Engineer: An arginine on one strand of our target, bacterial 50S ribosomal protein L33, sits among acidic side chains from both chains of the starting antibody Fv.

The target sequence: MKFYNLKTRSHVEVPDSDMQKKKMVRKTKNGTQTRYALVANHQGSKLFKFVSEADYKAANCKEVS

The starting Fv: VH: QVQLVQSGAEVKKPGASVKVSCKASGYDIDGDVIHWVRQAPGQGLEWMGRILVPLGDTKYAPRLQDRVTMTRDTSTSTVYMELSSLRSEDTAVYYCAREIYTRGAFMDVWGQGTTVTVSS VL: DVVMTQSPLSLPVTLGQPASISCKSSQSLSSSFAANGLNWFQQRPGQSPRRLIYKISNRDSGVPDRFSGSGSGTDFTLKISRVEAEDVGVYYCMQDALGNDTFGQGTRLEIK

Structure prediction before any mutation:
Amino acid sequence: MKFYNLKTRSHVEVPDSDMQKKKMVRKTKNGTQTRYALVANHQGSKLFKFVSEADYKAANCKEVS
Amino acid sequence: QVQLVQSGAEVKKPGASVKVSCKASGYDIDGDVIHWVRQAPGQGLEWMGRILVPLGDTKYAPRLQDRVTMTRDTSTSTVYMELSSLRSEDTAVYYCAREIYTRGAFMDVWGQGTTVTVSS
Amino acid sequence: DVVMTQSPLSLPVTLGQPASISCKSSQSLSSSFAANGLNWFQQRPGQSPRRLIYKISNRDSGVPDRFSGSGSGTDFTLKISRVEAEDVGVYYCMQDALGNDTFGQGTRLEIK
């Protein structure tokens, strides 16, 4: 899975075994908004990527908060 | 409409701290990098640091790293910059500016600025 | 930190004439994976800075095509093909390719 590394300002390939998934929930004017993310700690860098709800549910990795 | 709205002007004495807020309006800050940049009267722009909002990861300019702290509150789409042990040379307009993390769109939206005056 | 040096620092220009601003980095940005991390900002009197150019040559949305950016390595240029009255302000280059982000000292553009 490709992630953007902010420290190097480049994309890196991260194996599925290094990934976790996270929901991001906030209140809005029209109710609750949920966004879905994959997260990784890869070679000392913290990495983040928004994904669709479908890709989130399909991702076979540990959910974290 | 995408905006960054900052807290109001502050007057502080030397040795105090100031905490400036930057709130996203019209969009969700959770996917952003937020940079802080200051400008002393009649001077150029000085980068202070940035926070990767979704993870809370920070990087600070070495000149300021012992005195600056950046935090976020994703529930309110707000980031904060706190500068401690204030000196008269910290008198400046403080700006927040966003970077869209996954697009690499650097500092495309700026806040209106917050004037901080440090005087005895 | 990478030092960004602009020239000239003051640039009086006649309306309708071209303007050119140089920005030089103390280290080659080509040594970065993100070698195109050179940006230009405009600050009009009394306003927040506004991004003009990102990644050396990409104009931001709503920026007139009379603005263009170019360069590589250590040498970068912002050009305005025909200066208009609304172009008055201070222009900053800024690198986000190497280490901590750094700004040039600014170039004040004035109508003479």

Analyst: All structures and binding effects here are computed rather than measured, so they may be mistaken. H: and L: mark the antibody's heavy and light chains, target residues have no prefix, and numbering is sequential along each chain. That arginine is R9, which forms salt bridges with H:E99, L:D96 and L:D101. The site also offers a hydrophobic patch around Y4, L6 and F48, and a basic pair, R26 and R35.

Engineer: The first mutant combines H:V33L, H:L52V and H:Y101V. What do they replace, and how does it fare?

Analyst: H:V33 rests against L6, which H:L52 only grazes. H:Y101, in CDR-H3, contacts Y4, L6 and F48 and hydrogen-bonds to the Y4 backbone. Together the edits are predicted to diminish binding sharply. No reliable pose emerges, and no single edit can be blamed. The start remains the parent sequence, the best so far, on which each mutant is built.

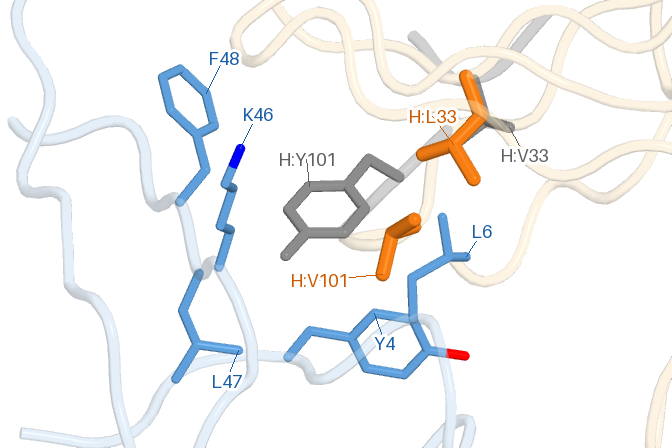
H:Y101V and H:V33L are overlaid on the earlier pose near Y4, L6 and F48, with old side chains gray, new ones orange and target residues blue. Here and below, any dashes link polar atoms that lie close in one sampled model; some don't hold up in repeat predictions, and the text doesn't count them.

Engineer: What about H:D30E, H:L52F and L:D96A?

Analyst: H:D30, in CDR-H1, skims R26, R35 and F50, and H:L52, in CDR-H2, skims L6. L:D96 holds R9 through packing, a salt bridge and a backbone hydrogen bond. This set is predicted to boost binding and becomes the parent sequence. H:E30 forms salt bridges with R26 and R35, H:F52 lies against L6 and F48, and L:A96 keeps only the backbone bond. The gains apparently outweigh the losses, which include the H:S77 bond to R26 and H:Y101 packing against F48.

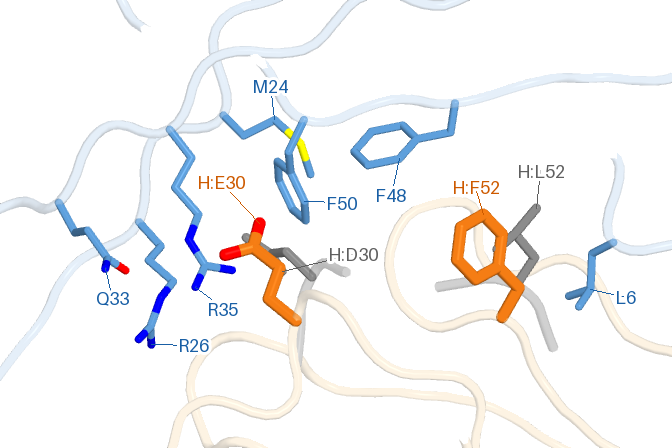
H:D30E and H:L52F are shown with L6, R26, R35, F48 and F50.

Engineer: How do H:G31S, H:V33L and L:F33L compare?

Analyst: H:G31 lies at the edge of F50, H:V33 meets L6, and L:F33 brushes T8 and S10. Predicted binding is essentially unchanged, so the parent sequence stays. H:L33 still meets L6, L:L33 settles against T8 and S10, and H:S31 remains peripheral. H:Y101 regains packing with F48 while H:R50 loses L6, so small changes may cancel.

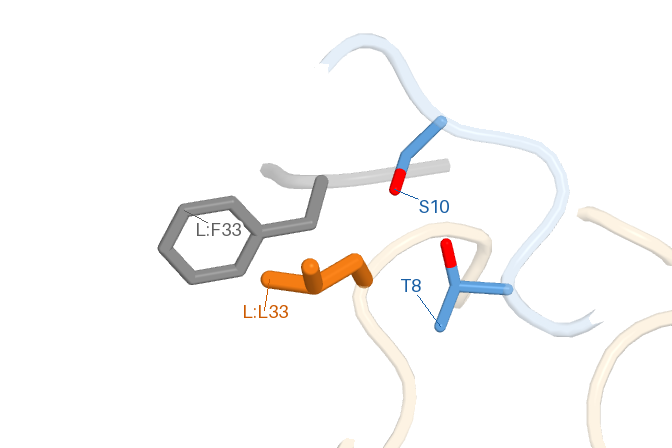
L:F33L is shown beside T8 and S10.

Engineer: And H:F52D alone?

Analyst: The phenylalanine covers L6 and F48. Aspartate is predicted to diminish binding greatly, leaving no dependable pose. Burying a charge against these hydrophobic residues is probably costly, as is losing the ring.

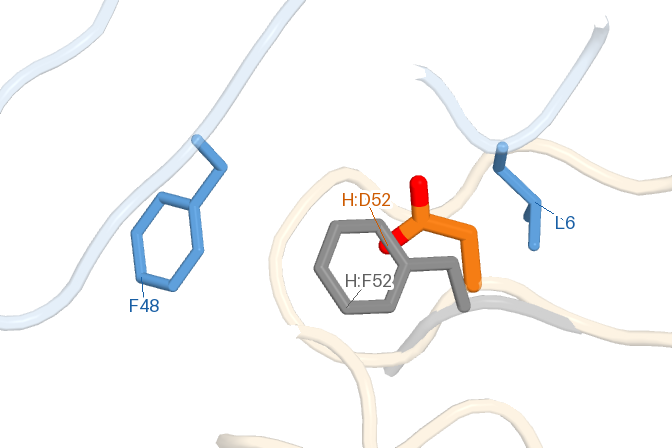
H:F52D is shown with L6 and F48.

Engineer: What happens with H:V33F, H:H35Q and H:T102I?

Analyst: H:V33 contacts L6, H:H35 just reaches R9, and H:T102 leans on Y4. The combination is predicted to diminish binding severely. Crowding near L6 or Y4 is possible, but without a trustworthy pose the contacts cannot explain it.

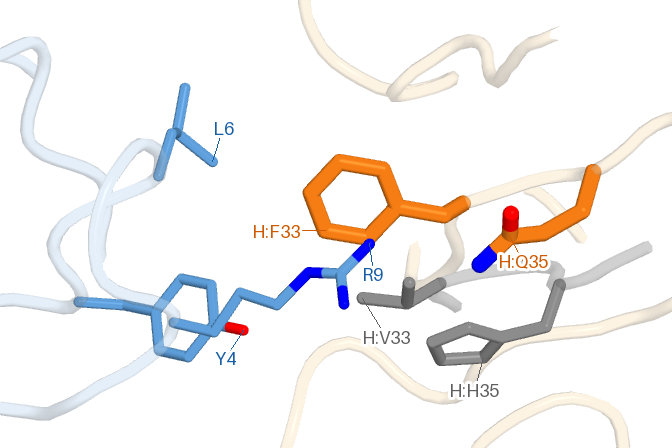
H:V33F and H:H35Q appear with Y4, L6 and R9.

Engineer: What does H:T102G do?

Analyst: It removes the CDR-H3 side chain that leans on Y4. This is predicted to boost binding, and the edit joins the parent sequence. Glycine only grazes Y4 and H11, so added contact is not the explanation. It may relieve crowding or let the loop adopt a more suitable backbone shape.

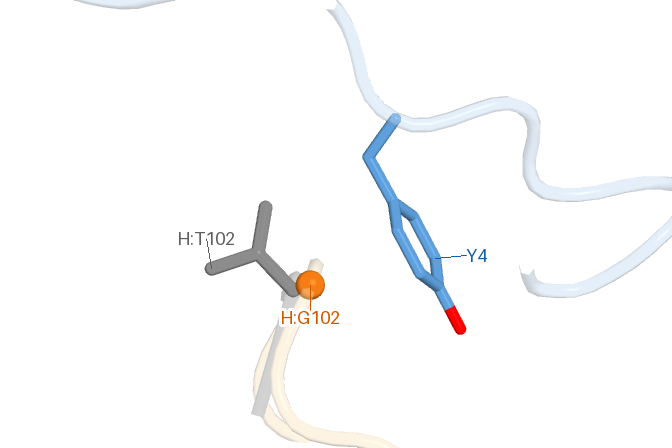
H:T102G is shown next to Y4.

Engineer: How about H:G31M, H:E99M and L:A34D?

Analyst: H:G31 is marginal to F50, H:E99 pairs with the charge of R9, and L:A34 sits against that arginine. These edits are predicted to diminish binding sharply, with no credible pose. Losing the glutamate's salt bridge is a plausible cause, though the other edits could contribute.

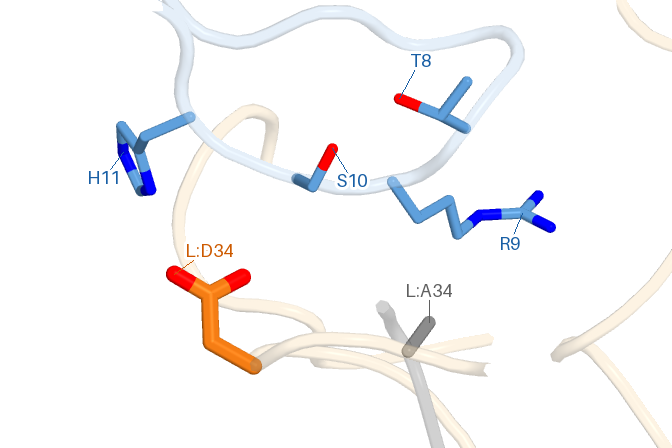
L:A34D is overlaid on the earlier pose near T8, R9, S10 and H11.

Engineer: And H:F106P?

Analyst: This CDR-H3 phenylalanine presses against R9. Proline is predicted to boost binding and is carried into the parent sequence. It hardly reaches R9, but H:G104 gains a backbone hydrogen bond to Y4. Proline restricts the backbone, so it may hold the loop in a shape that favors this bond.

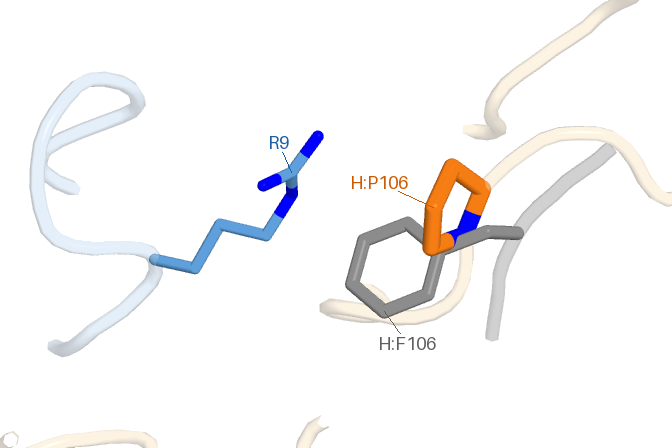
H:F106P is shown beside R9.

Engineer: What follows from H:D28Q, H:R50I and H:G104W?

Analyst: H:D28 has a salt bridge to R26, H:R50 contacts L6, and H:G104 makes that bond to Y4. The set is predicted to diminish binding greatly. The new side chains touch the same partners, but the salt bridge and backbone bond disappear. The pose shifts, bringing H:T58 and H:K59 to K7 while breaking the bonds from H:T74 to R26 and L:A96 to R9. The new contacts seem a poor exchange.

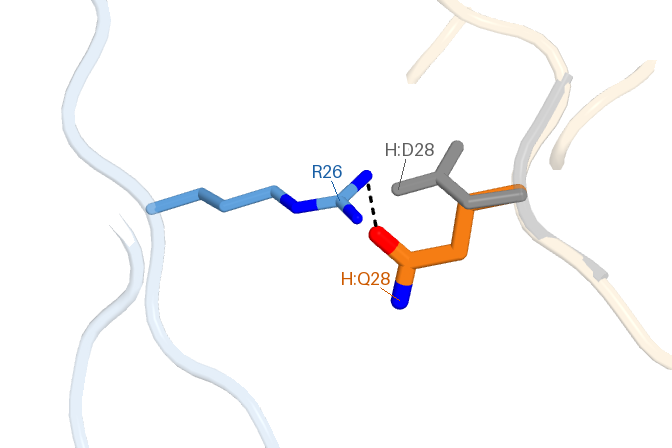
H:D28Q is shown near R26, with the old binder overlaid on the new pose.

Engineer: What about H:V33M by itself?

Analyst: The CDR-H1 valine sits against L6. Methionine is predicted to diminish binding steeply. It still reaches L6, while H:R50 loses that contact. The neutral mutant containing H:V33L loses it too, so contacts alone do not explain the drop. Perhaps the longer, flexible chain fits this space poorly.

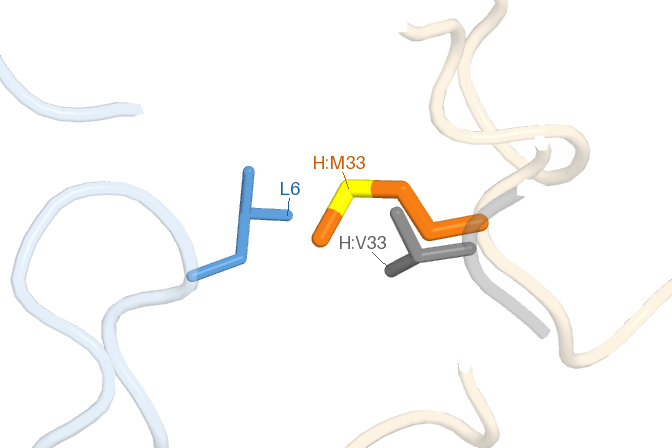
H:V33M is shown with L6.

Engineer: How does the reversion H:E30D fare?

Analyst: The glutamate lies against R26 and F50 and forms salt bridges with R26 and R35. Shortening it is predicted to leave binding about level, and the parent sequence keeps glutamate. Aspartate retains the R26 salt bridge and makes a backbone hydrogen bond with R35. Either acid seems adequate in this background.

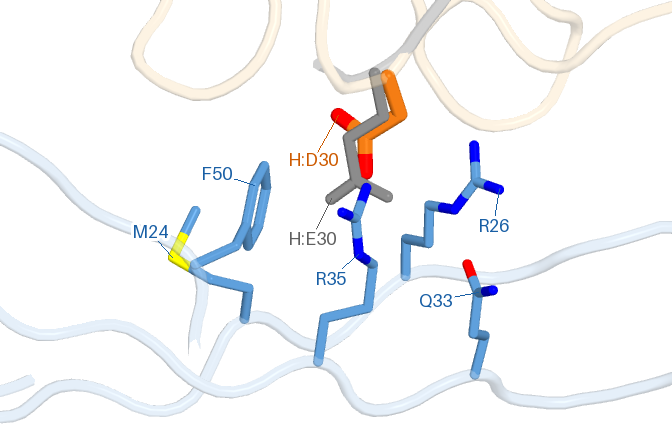
H:E30D appears with R26, R35 and F50.

Engineer: And H:G31V, H:P54M and H:Y101W together?

Analyst: H:G31 brushes F50, and H:P54 rests on F48 and F50. H:Y101 lies against Y4 and hydrogen-bonds to the backbones of Y4 and F48. The trio is predicted to diminish binding strongly. Valine packs against F50, methionine adds M24, and tryptophan contacts Y4 and F48 without the hydrogen bonds. Extra hydrophobic bulk may not compensate for those bonds, though the edits' effects are not separable.

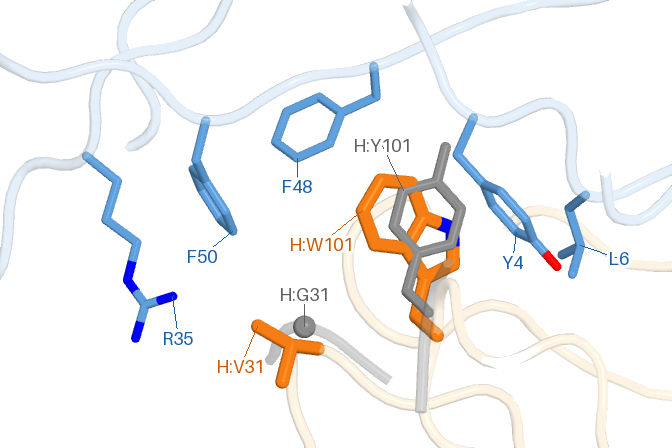
H:Y101W and H:G31V are shown with Y4, F48 and F50.

Engineer: What does H:G104W do on its own?

Analyst: The glycine has its backbone bond to Y4. Tryptophan is predicted to diminish binding sharply. It lies against Y4 and R9, but the bond is gone, as in the earlier mutant carrying this edit. The loop probably needs glycine's small size or backbone freedom here.

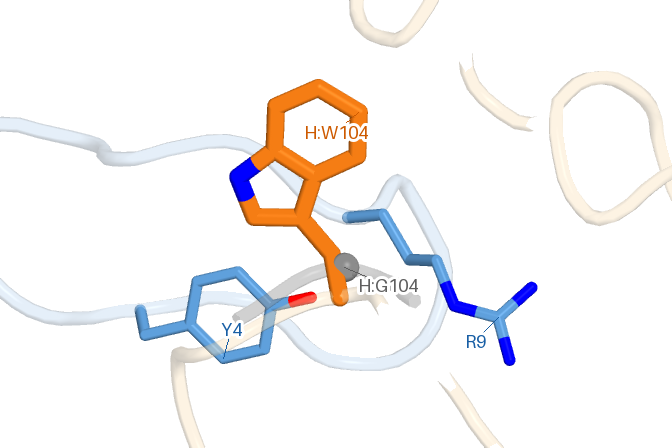
H:G104W is shown with Y4 and R9.

Engineer: What about H:D28Y?

Analyst: This CDR-H1 aspartate forms a salt bridge with R26. The edit is predicted to diminish binding. Tyrosine contacts R26 and hydrogen-bonds to it, but the framework residue H:T74 loses its backbone bond to that arginine. A neutral ring seems an incomplete substitute for a negative charge.

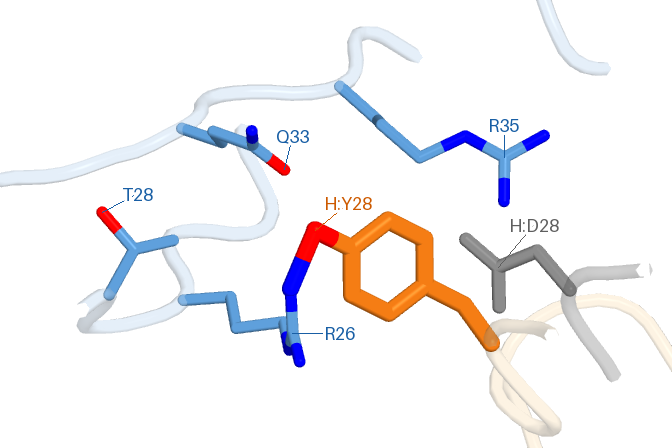
H:D28Y appears near R26, T28, Q33 and R35.

Engineer: And H:Y101N?

Analyst: The tyrosine rests on Y4 and bonds to the Y4 and F48 backbones. Asparagine is predicted to diminish binding. It scarcely reaches either residue, and the backbone bonds from H:G104 to Y4 and H:T74 to R26 also vanish. Although polar, it is probably too short to do tyrosine's job.

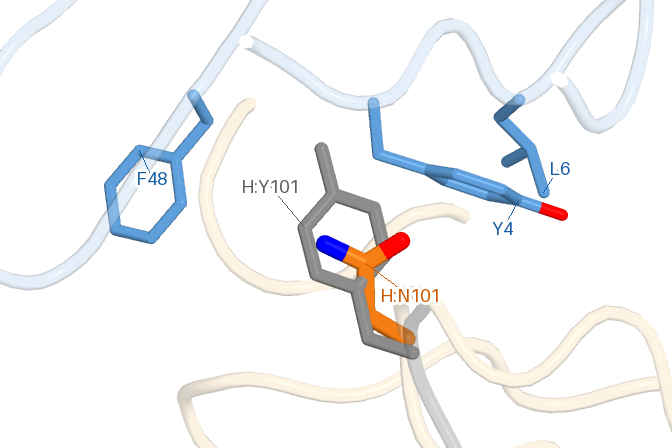
H:Y101N is shown with Y4, L6 and F48.

Engineer: How do H:F52Y, H:G102I and L:A96D fare?

Analyst: H:F52 covers L6 and F48, H:G102 skims Y4 and H11, and L:A96 has a backbone bond to R9. Changing them together is predicted to diminish binding severely, and no reliable pose results. Isoleucine at H:102 appears in both this and another poorly ranked mutant, consistent with a preference for glycine, but neither isolates it.

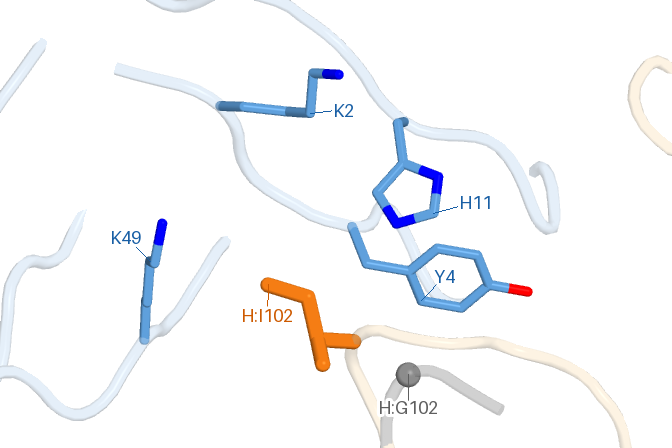
H:G102I is shown among K2, Y4, H11 and K49.

Engineer: Which design ranks highest overall?

Analyst: The one carrying H:D30E, H:L52F, H:T102G, H:F106P and L:D96A. It is predicted to bind far better than the start, with moderate confidence in the modelled interface.

Its sequence: VH: QVQLVQSGAEVKKPGASVKVSCKASGYDIEGDVIHWVRQAPGQGLEWMGRIFVPLGDTKYAPRLQDRVTMTRDTSTSTVYMELSSLRSEDTAVYYCAREIYGRGAPMDVWGQGTTVTVSS VL: DVVMTQSPLSLPVTLGQPASISCKSSQSLSSSFAANGLNWFQQRPGQSPRRLIYKISNRDSGVPDRFSGSGSGTDFTLKISRVEAEDVGVYYCMQAALGNDTFGQGTRLEIK

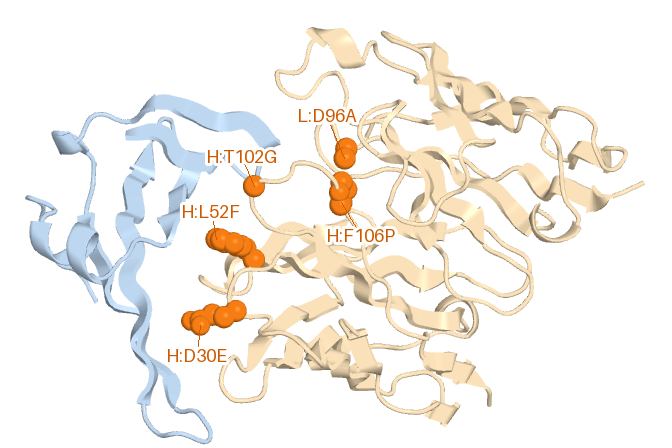
The whole final complex is shown with the target pale blue, the binder pale orange and side chains that differ from the start as orange spheres.

Engineer: So what does this target want from a binder?

Analyst: The predictions favor acids facing its arginines: H:D28 and either acid at H:30 near R26 and R35, and H:E99 and L:D101 at R9, where an acid at L:96 appears dispensable. Across L6, F48 and F50 they favor fitted hydrophobic contact from compact H:V33, aromatic H:F52, H:P54 and H:L55. Near Y4 they favor H:Y101 for its reach and hydrogen bonds, in a loop with glycines at H:102 and H:104 and proline at H:106. They argue against aspartate at H:52, methionine at H:33, bulk at H:104, and giving up the H:D28 charge or the H:Y101 hydrogen bonds for extra packing.